# Side-chain swaps in a nanobody against a Rho-binding antiterminator

The target was the Rho-binding antiterminator from Shewanella.

Target sequence: MKQSEEQNILACEYHDYIEIICLYRYNVTITLTDNRLIQGQFHTTGFTTHQQHKYEVIKGFDDNQHPIEVKLTEIVKIDVNNQNAQFSSVRFDL

Starting nanobody, numbered sequentially along the chain: QVQLQESGGGLVQAGGSLRLSCAASGNVSSIKLTGWYRQAPGKEREFVAGIARSGFTLYADSVKGRFTISRDNAKNTVYLQMNSLKPEDTAVYYCAVAIPPDDPYAPADIYWGQGTQVTVSS

Predicted starting complex, target first:
Amino acid sequence: MKQSEEQNILACEYHDYIEIICLYRYNVTITLTDNRLIQGQFHTTGFTTHQQHKYEVIKGFDDNQHPIEVKLTEIVKIDVNNQNAQFSSVRFDL
Amino acid sequence: QVQLQESGGGLVQAGGSLRLSCAASGNVSSIKLTGWYRQAPGKEREFVAGIARSGFTLYADSVKGRFTISRDNAKNTVYLQMNSLKPEDTAVYYCAVAIPPDDPYAPADIYWGQGTQVTVSS
Repeated sequence: MKQSEEQNILACEYHDYIEIICLYRYNVTITLTDNRLIQGQFHTTGFTTHQQHKYEVIKGFDDNQHPIEVKLTEIVKIDVNNQNAQFSSVRFDL
Repeated sequence: QVQLQESGGGLVQAGGSLRLSCAASGNVSSIKLTGWYRQAPGKEREFVAGIARSGFTLYADSVKGRFTISRDNAKNTVYLQMNSLKPEDTAVYYCAVAIPPDDPYAPADIYWGQGTQVTVSS
């Protein structure tokens, strides 16, 4: 992975990073708030509803081709594993 | 389908400036991301700068502060202003656009220009 400074983003900009990840199907590693790591490729965003609350999610597949959804509020950081990507890492300060 | 035409390349002395243009035609309303990439002889193609439809911009670390990407929506043209050029910026510069695929599970359709040569002499 190319070494670069981790980007801190404002909440309004995180959708731009997610759109880039989804459009290019980058291979990413997502670090969650509970320290779990999810590796996969994501293709779109959407919403899931739990107890009358909507949560925005990204949707994709893990490395075993199992479908996954990740709530944006649970993301701490996304690392891009691809060479020649538009960025290498972005940190979500939610 | 989208066609891209790059222009503005050439020979310039170190410290000089050039402005690249990428004019898009065809299904331009579907373009979500436009980027500039470059490839020097013997090296892999690398990302230089990108602009999203929202206006959000990104730059490679090697060009931050020297290059500026911008867009003229009326002309469907994206520009790369390159200032303080260095010999290591010598490369063929390519414009590329990303369009969302019809199949949501497929990667984006990427359309590339044919490239424009930038040569920076010392």

Every structure and effect described here was computed, and none was measured.

## F56Q

With F56Q, the binder was predicted to bind far less readily than the starting design, which served as the reference until a candidate surpassed it. In the binder's CDR2 loop, F56 had rested against D16 and Y17 on a target helix. With glutamine, the complex could not be modelled reliably. A polar amide was probably a poor substitute for the ring's nonpolar surface.

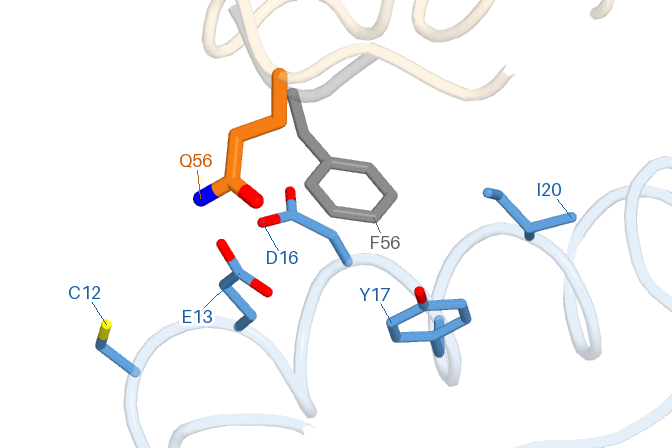
F56Q overlaid on the earlier pose near target D16, Y17 and I20, with the old side chain gray, the new one orange and target residues blue. Here and below, any dashes link polar atoms that lie close in one sampled model; the text goes by what most predictions agree on, which may be fewer bonds.

## F56L

For the binder carrying F56L, predicted association was on par with the reference, which was retained. Leucine met target D16 and Y17 just as phenylalanine had. An aromatic ring therefore appeared dispensable if another sizeable hydrophobic group took its place.

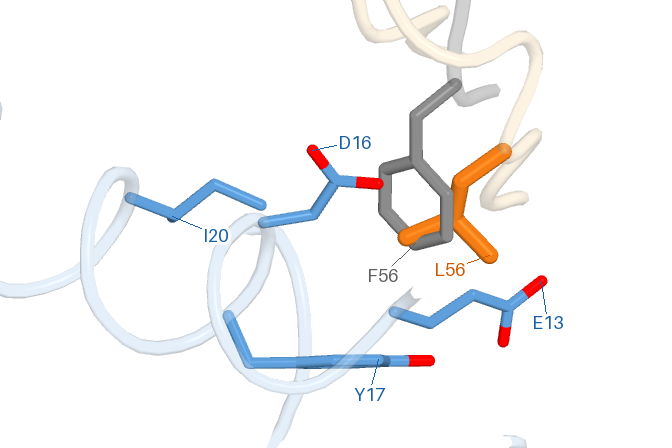
F56L beside target E13, D16, Y17 and I20.

## P107N

The P107N candidate lost predicted affinity and was set aside. Proline in the binder's CDR3 loop had lain against target R25, whereas asparagine only grazed it. Proline also restricts the backbone, so the swap may have cost both a snug contact and some control of loop shape.

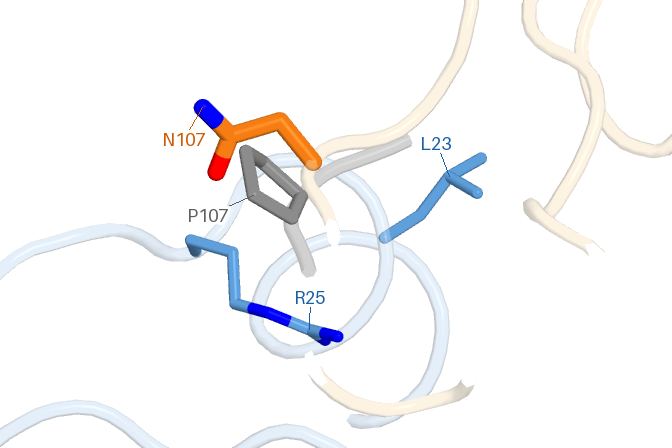
P107N with target L23 and R25.

## F56A and D103E

The candidate combining F56A and D103E was predicted to bind much worse, and had no dependable binding geometry. Alanine removed the ring that had covered target D16 and Y17, while glutamate lengthened a CDR3 side chain that had scarcely reached target R25. Losing the ring was a plausible cause, but the two effects could not be separated.

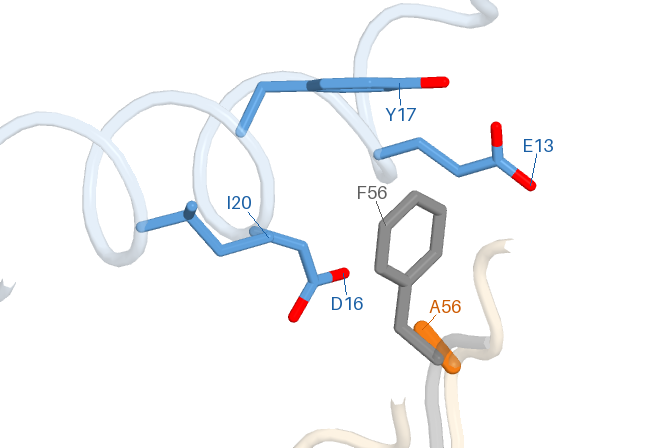
F56A overlaid on the earlier pose near target D16, Y17 and I20.

## P107Y

The binder with P107Y fell far short of the reference in predicted binding. Proline's contact with target R25 gave way to an uncertain arrangement. Tyrosine can stack against arginine, but here neither it nor asparagine made up for proline, suggesting that the compact, rigid ring mattered.

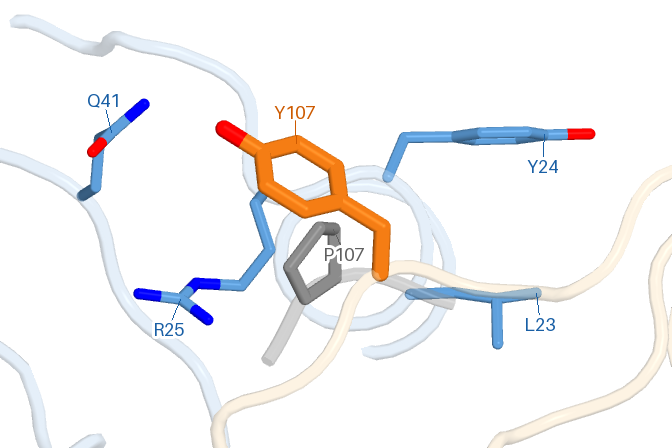
P107Y among target L23, Y24, R25 and Q41.

## F56V

With F56V included, the binder was expected to underperform the reference. No trustworthy pose emerged. Valine is hydrophobic, but it is shorter than leucine and branches next to the backbone, so it may have lacked the reach to cover target D16 and Y17.

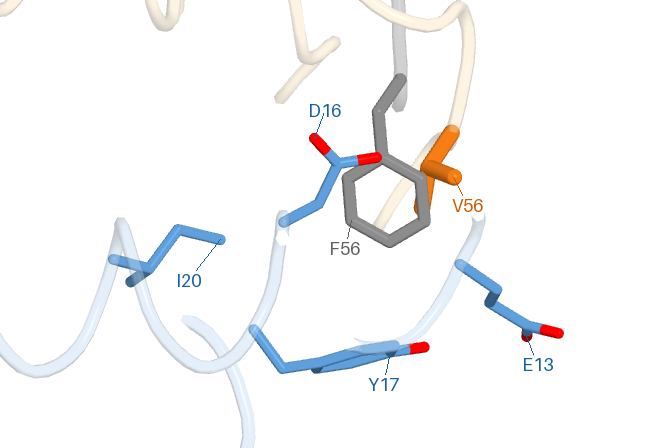
F56V near target D16, Y17 and I20.

## L58M and P101W

Given L58M and P101W together, the binder was predicted to engage the target far less readily, and its placement became unreliable. Binder L58, in CDR2, had touched target Y17 and Q86, while P101, in CDR3, had only brushed target R25. Methionine added flexibility, and tryptophan added considerable bulk. Either swap could have been responsible.

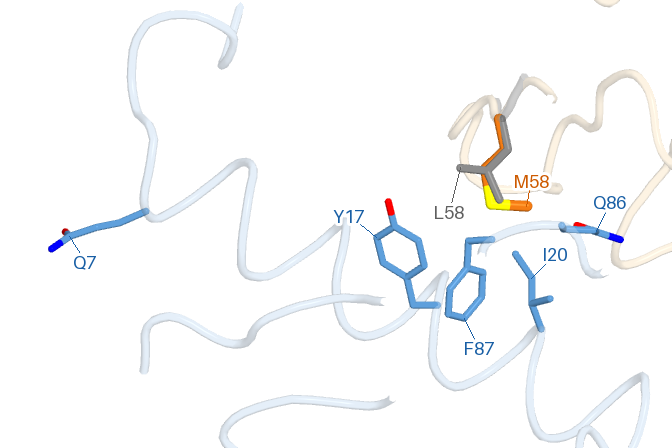
L58M with target Y17, I20, Q86 and F87.

## L58T

With L58T, computed association was about level with the reference, so the swap was not adopted. Threonine gave up leucine's packing against target Y17 and Q86 but formed a hydrogen bond to Q86. Binder F56 also gained contact with target I20. These gains may have offset the lost hydrophobic surface.

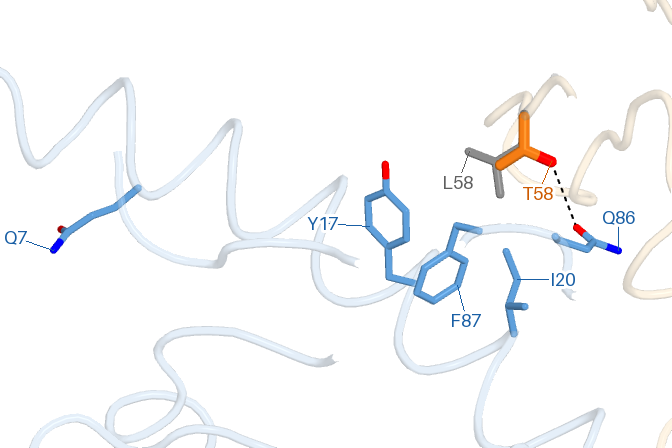
L58T with target Y17, I20, Q86 and F87.

## P100I and A108W

The candidate with P100I and A108W suffered a large loss of predicted affinity and could not be placed with confidence. Both original CDR3 residues had nestled against target L23, and A108 had also made a backbone-to-backbone hydrogen bond with it. Such a bond requires the chains to approach closely, which tryptophan might have prevented. Removing the proline could equally have disturbed the loop.

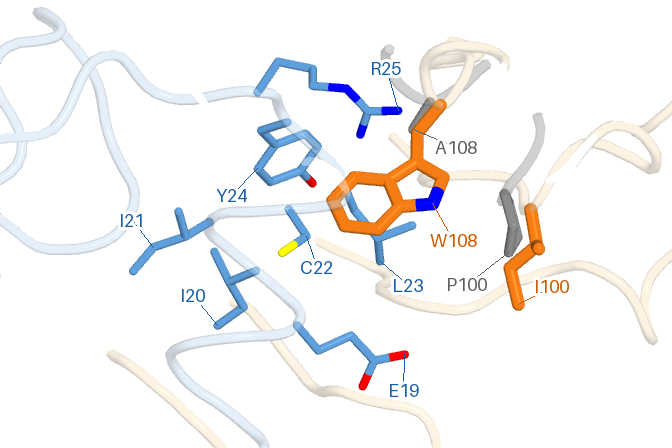
P100I and A108W overlaid on the earlier pose around target L23, Y24 and R25.

## P100F

The P100F candidate was predicted to bind much worse, with no well-defined complex. This time the proline touching target L23 was replaced alone, and that sufficed for a large loss. Phenylalanine is amply hydrophobic, so the position seemed to depend on proline's size or backbone constraint.

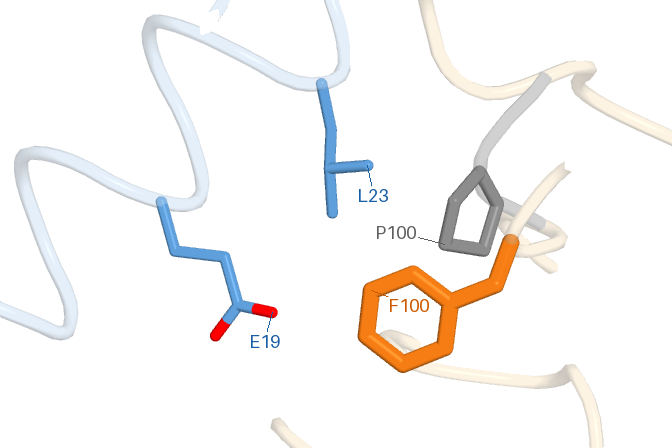
P100F overlaid on the earlier pose near target E19 and L23.

## F56Y and Y105F

The binder with F56Y and Y105F trailed the reference by a wide margin in predicted binding, and its pose was uncertain. One swap added a hydroxyl to the ring facing target D16 and Y17. The other removed a hydroxyl from the CDR3 ring that had leaned on target H43 and F61. Both look conservative, but burying an unpartnered hydroxyl can be costly, as can deleting a useful one. Neither swap could be singled out.

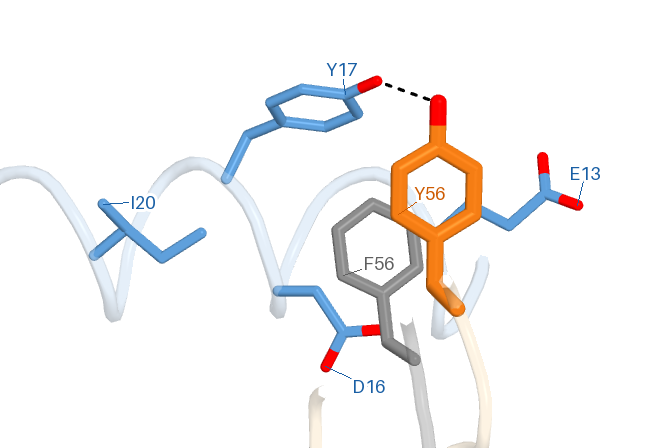
F56Y beside target E13, D16, Y17 and I20.

## F56N

When F56N was present, the binder was expected to fall well behind the reference. Like glutamine, asparagine gave no credible arrangement against target D16 and Y17. Because asparagine resembles the tolerated leucine in size and shape, the comparison pointed to polarity as the problem.

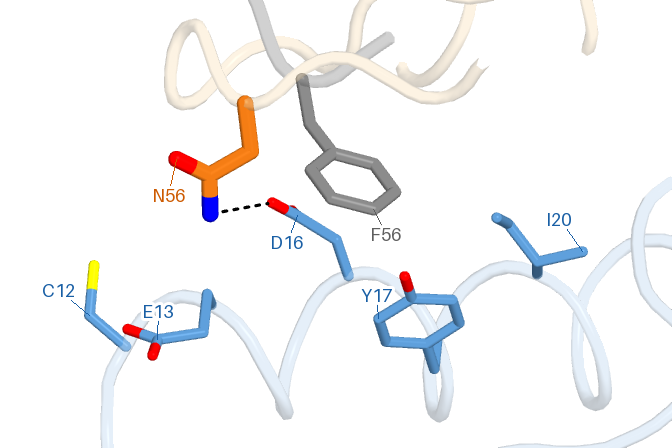
F56N near target C12, E13, D16, Y17 and I20.

## F56M

With F56M, the binder was predicted to bind about as readily as before, and the reference stayed unchanged. Methionine kept the contacts with target D16 and Y17 and also reached E13. It fitted the apparent preference for a long nonpolar side chain, although the added contact brought no clear benefit.

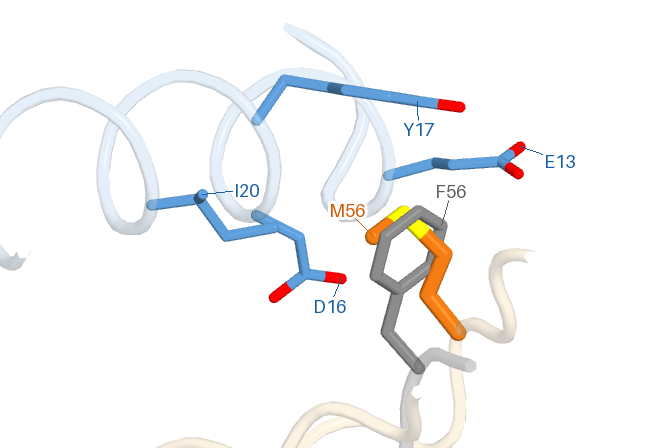
F56M beside target E13, D16, Y17 and I20.

## P101A and I110V

For the binder carrying P101A and I110V, predicted association was favored over the reference, and this candidate became the new reference. Both swaps trimmed CDR3. Alanine lost proline's marginal contact with target R25, while valine preserved isoleucine's packing against target Y24. Binder F56 additionally reached target I20. The smaller residues may have let the loop settle more comfortably, but the contacts did not clearly explain the gain, and neither swap was tested alone.

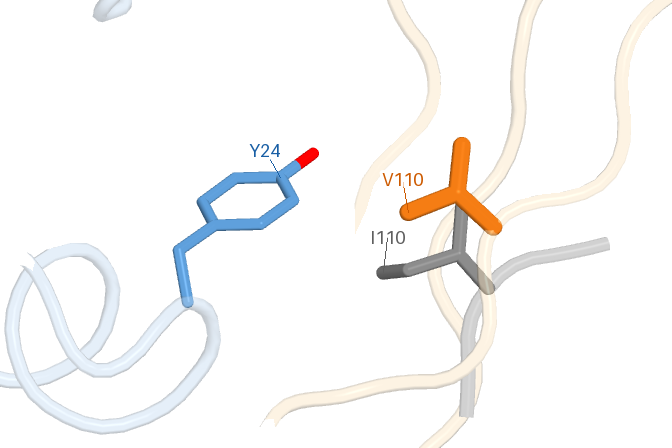
I110V beside target Y24.

## S54Y

The S54Y candidate lost a great deal of predicted affinity and was discarded. The CDR2 serine had formed a hydrogen bond to target D16, and with tyrosine no reliable complex was found. Tyrosine also has a hydroxyl, but carries it much farther from the backbone, on a ring that probably did not fit.

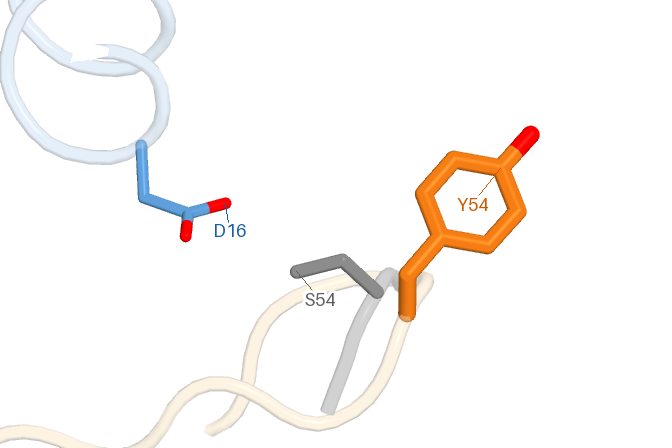
S54Y overlaid on the earlier pose near target D16.

## A52L

The A52L candidate was predicted to bind better and became the reference, keeping P101A and I110V. Alanine at this CDR2 position had made no consistent contact, whereas leucine reached target D16, E19 and I20. Relative to the previous reference, binder L33 and L58 gained contact with target I20, and L58 with target Q86, while binder F56 withdrew from I20. Leucine appeared to fill unused space and complete a hydrophobic cluster around I20.

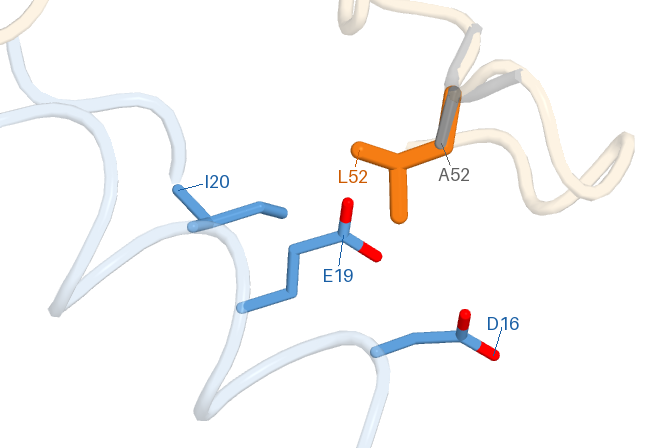
A52L against target D16, E19 and I20.

## P104E

The binder with P104E outbound the reference in the predictions and replaced it, carrying the earlier accepted swaps forward. The CDR3 proline had made a backbone hydrogen bond to target R25, while glutamate merely skimmed target H43. Binder P100 gained contact with target L23, but binder A106 lost its backbone bond to R25 and binder L33 left target Y24.

These contacts offered no clear explanation. A negative charge near R25, or a more flexible backbone, might have helped, but no salt bridge was seen.

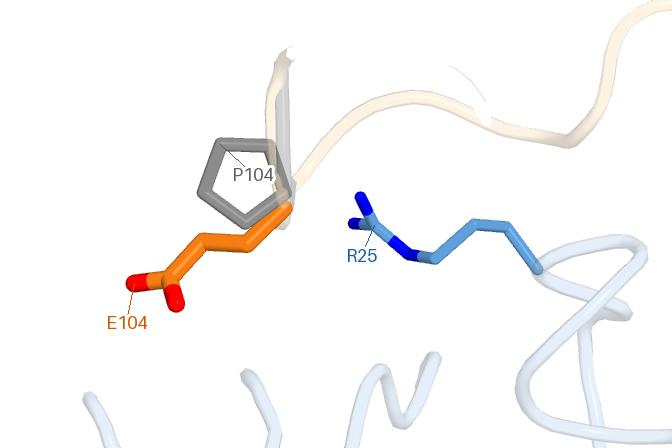
P104E near target R25.

## F56I and A98S

With F56I and A98S included, the binder was expected to underperform the reference, so neither was kept. Phenylalanine had by now spanned target E13, D16 and Y17, but isoleucine touched only D16. In CDR3, serine kept alanine's contact with target Y24 and added a hydrogen bond to it, but lost target L23. Binder L58 also parted from target I20 and F87. The result echoed that of valine, which also branches next to the backbone, although A98S may have contributed.

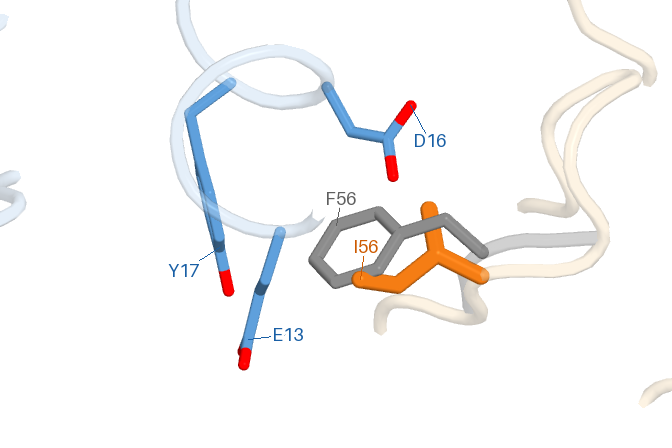
F56I beside target E13, D16 and Y17.

## L33N and F56L

Bearing L33N and F56L, the binder was predicted to bind about as readily as the reference, which was retained. In CDR1, L33 had lain against target I20 and Q86. Asparagine instead touched target Y24 and formed hydrogen bonds to Y24 and Q86. Leucine at binder position 56 held target D16 and Y17 but not E13.

Binder E104 and A106 gained backbone bonds to target R25, while binder L58 lost target I20, Q86 and F87. The new polar interactions seemed roughly to balance the lost packing.

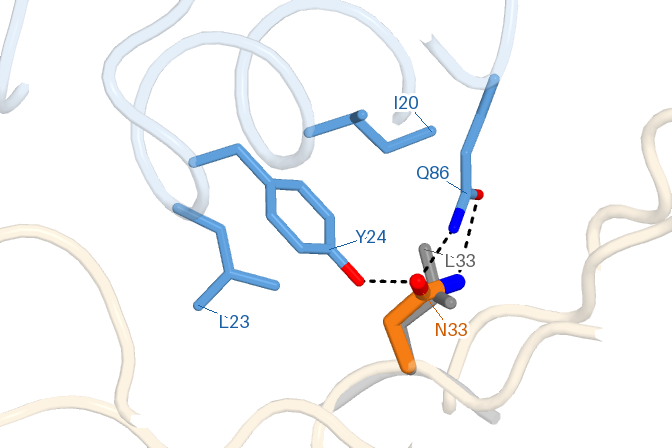
L33N among target I20, L23, Y24 and Q86.

## The resulting design

The best design combined A52L, P101A, P104E and I110V. It was predicted to bind far better than the starting nanobody, and its interface was modelled with confidence.

Final sequence: QVQLQESGGGLVQAGGSLRLSCAASGNVSSIKLTGWYRQAPGKEREFVAGILRSGFTLYADSVKGRFTISRDNAKNTVYLQMNSLKPEDTAVYYCAVAIPADDEYAPADVYWGQGTQVTVSS

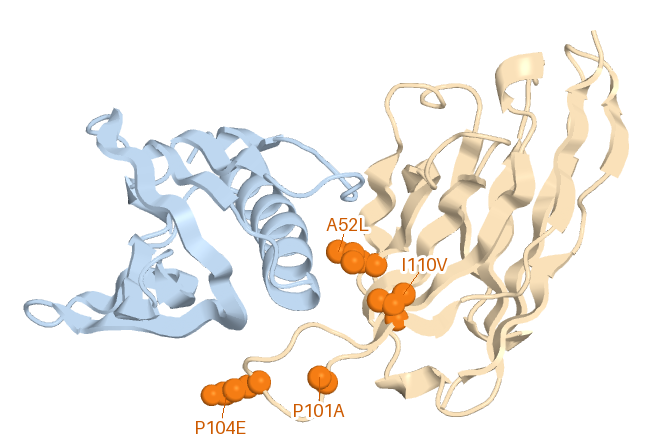
The final complex, with the target pale blue, the binder pale orange and the side chains that differ from the start shown as orange spheres.

## What this target wants from a binder

The predictions favored nonpolar coverage of the target's helical surface around D16, Y17 and I20. Binder position 56 suited phenylalanine, leucine or methionine, and leucine surpassed alanine at 52. Binder L33 and L58 joined L52 around target I20, while the small S54 supplied a hydrogen bond to target D16. Polar residues were tolerated where they found partners, as with threonine at 58 or, alongside F56L, asparagine at 33, but they brought no net gain.

Around target L23, Y24 and R25, the predictions favored compact CDR3 residues: A98, P100, P107 and A108, the last with its backbone bond to L23. Binder Y105 covered target H43 and F61, and its backbone bonded to R25. The binder's framework also took part, with Y37 and F47 meeting target Q86 and R45 forming a backbone bond to target N84, although these positions were never varied.

The predictions argued against amides or valine at binder position 56, bulky aromatics at 54, 100 and 107, and asparagine at 107. The prolines resting firmly on target side chains were best left alone, whereas the more peripheral ones at 101 and 104 were replaced in the favored design.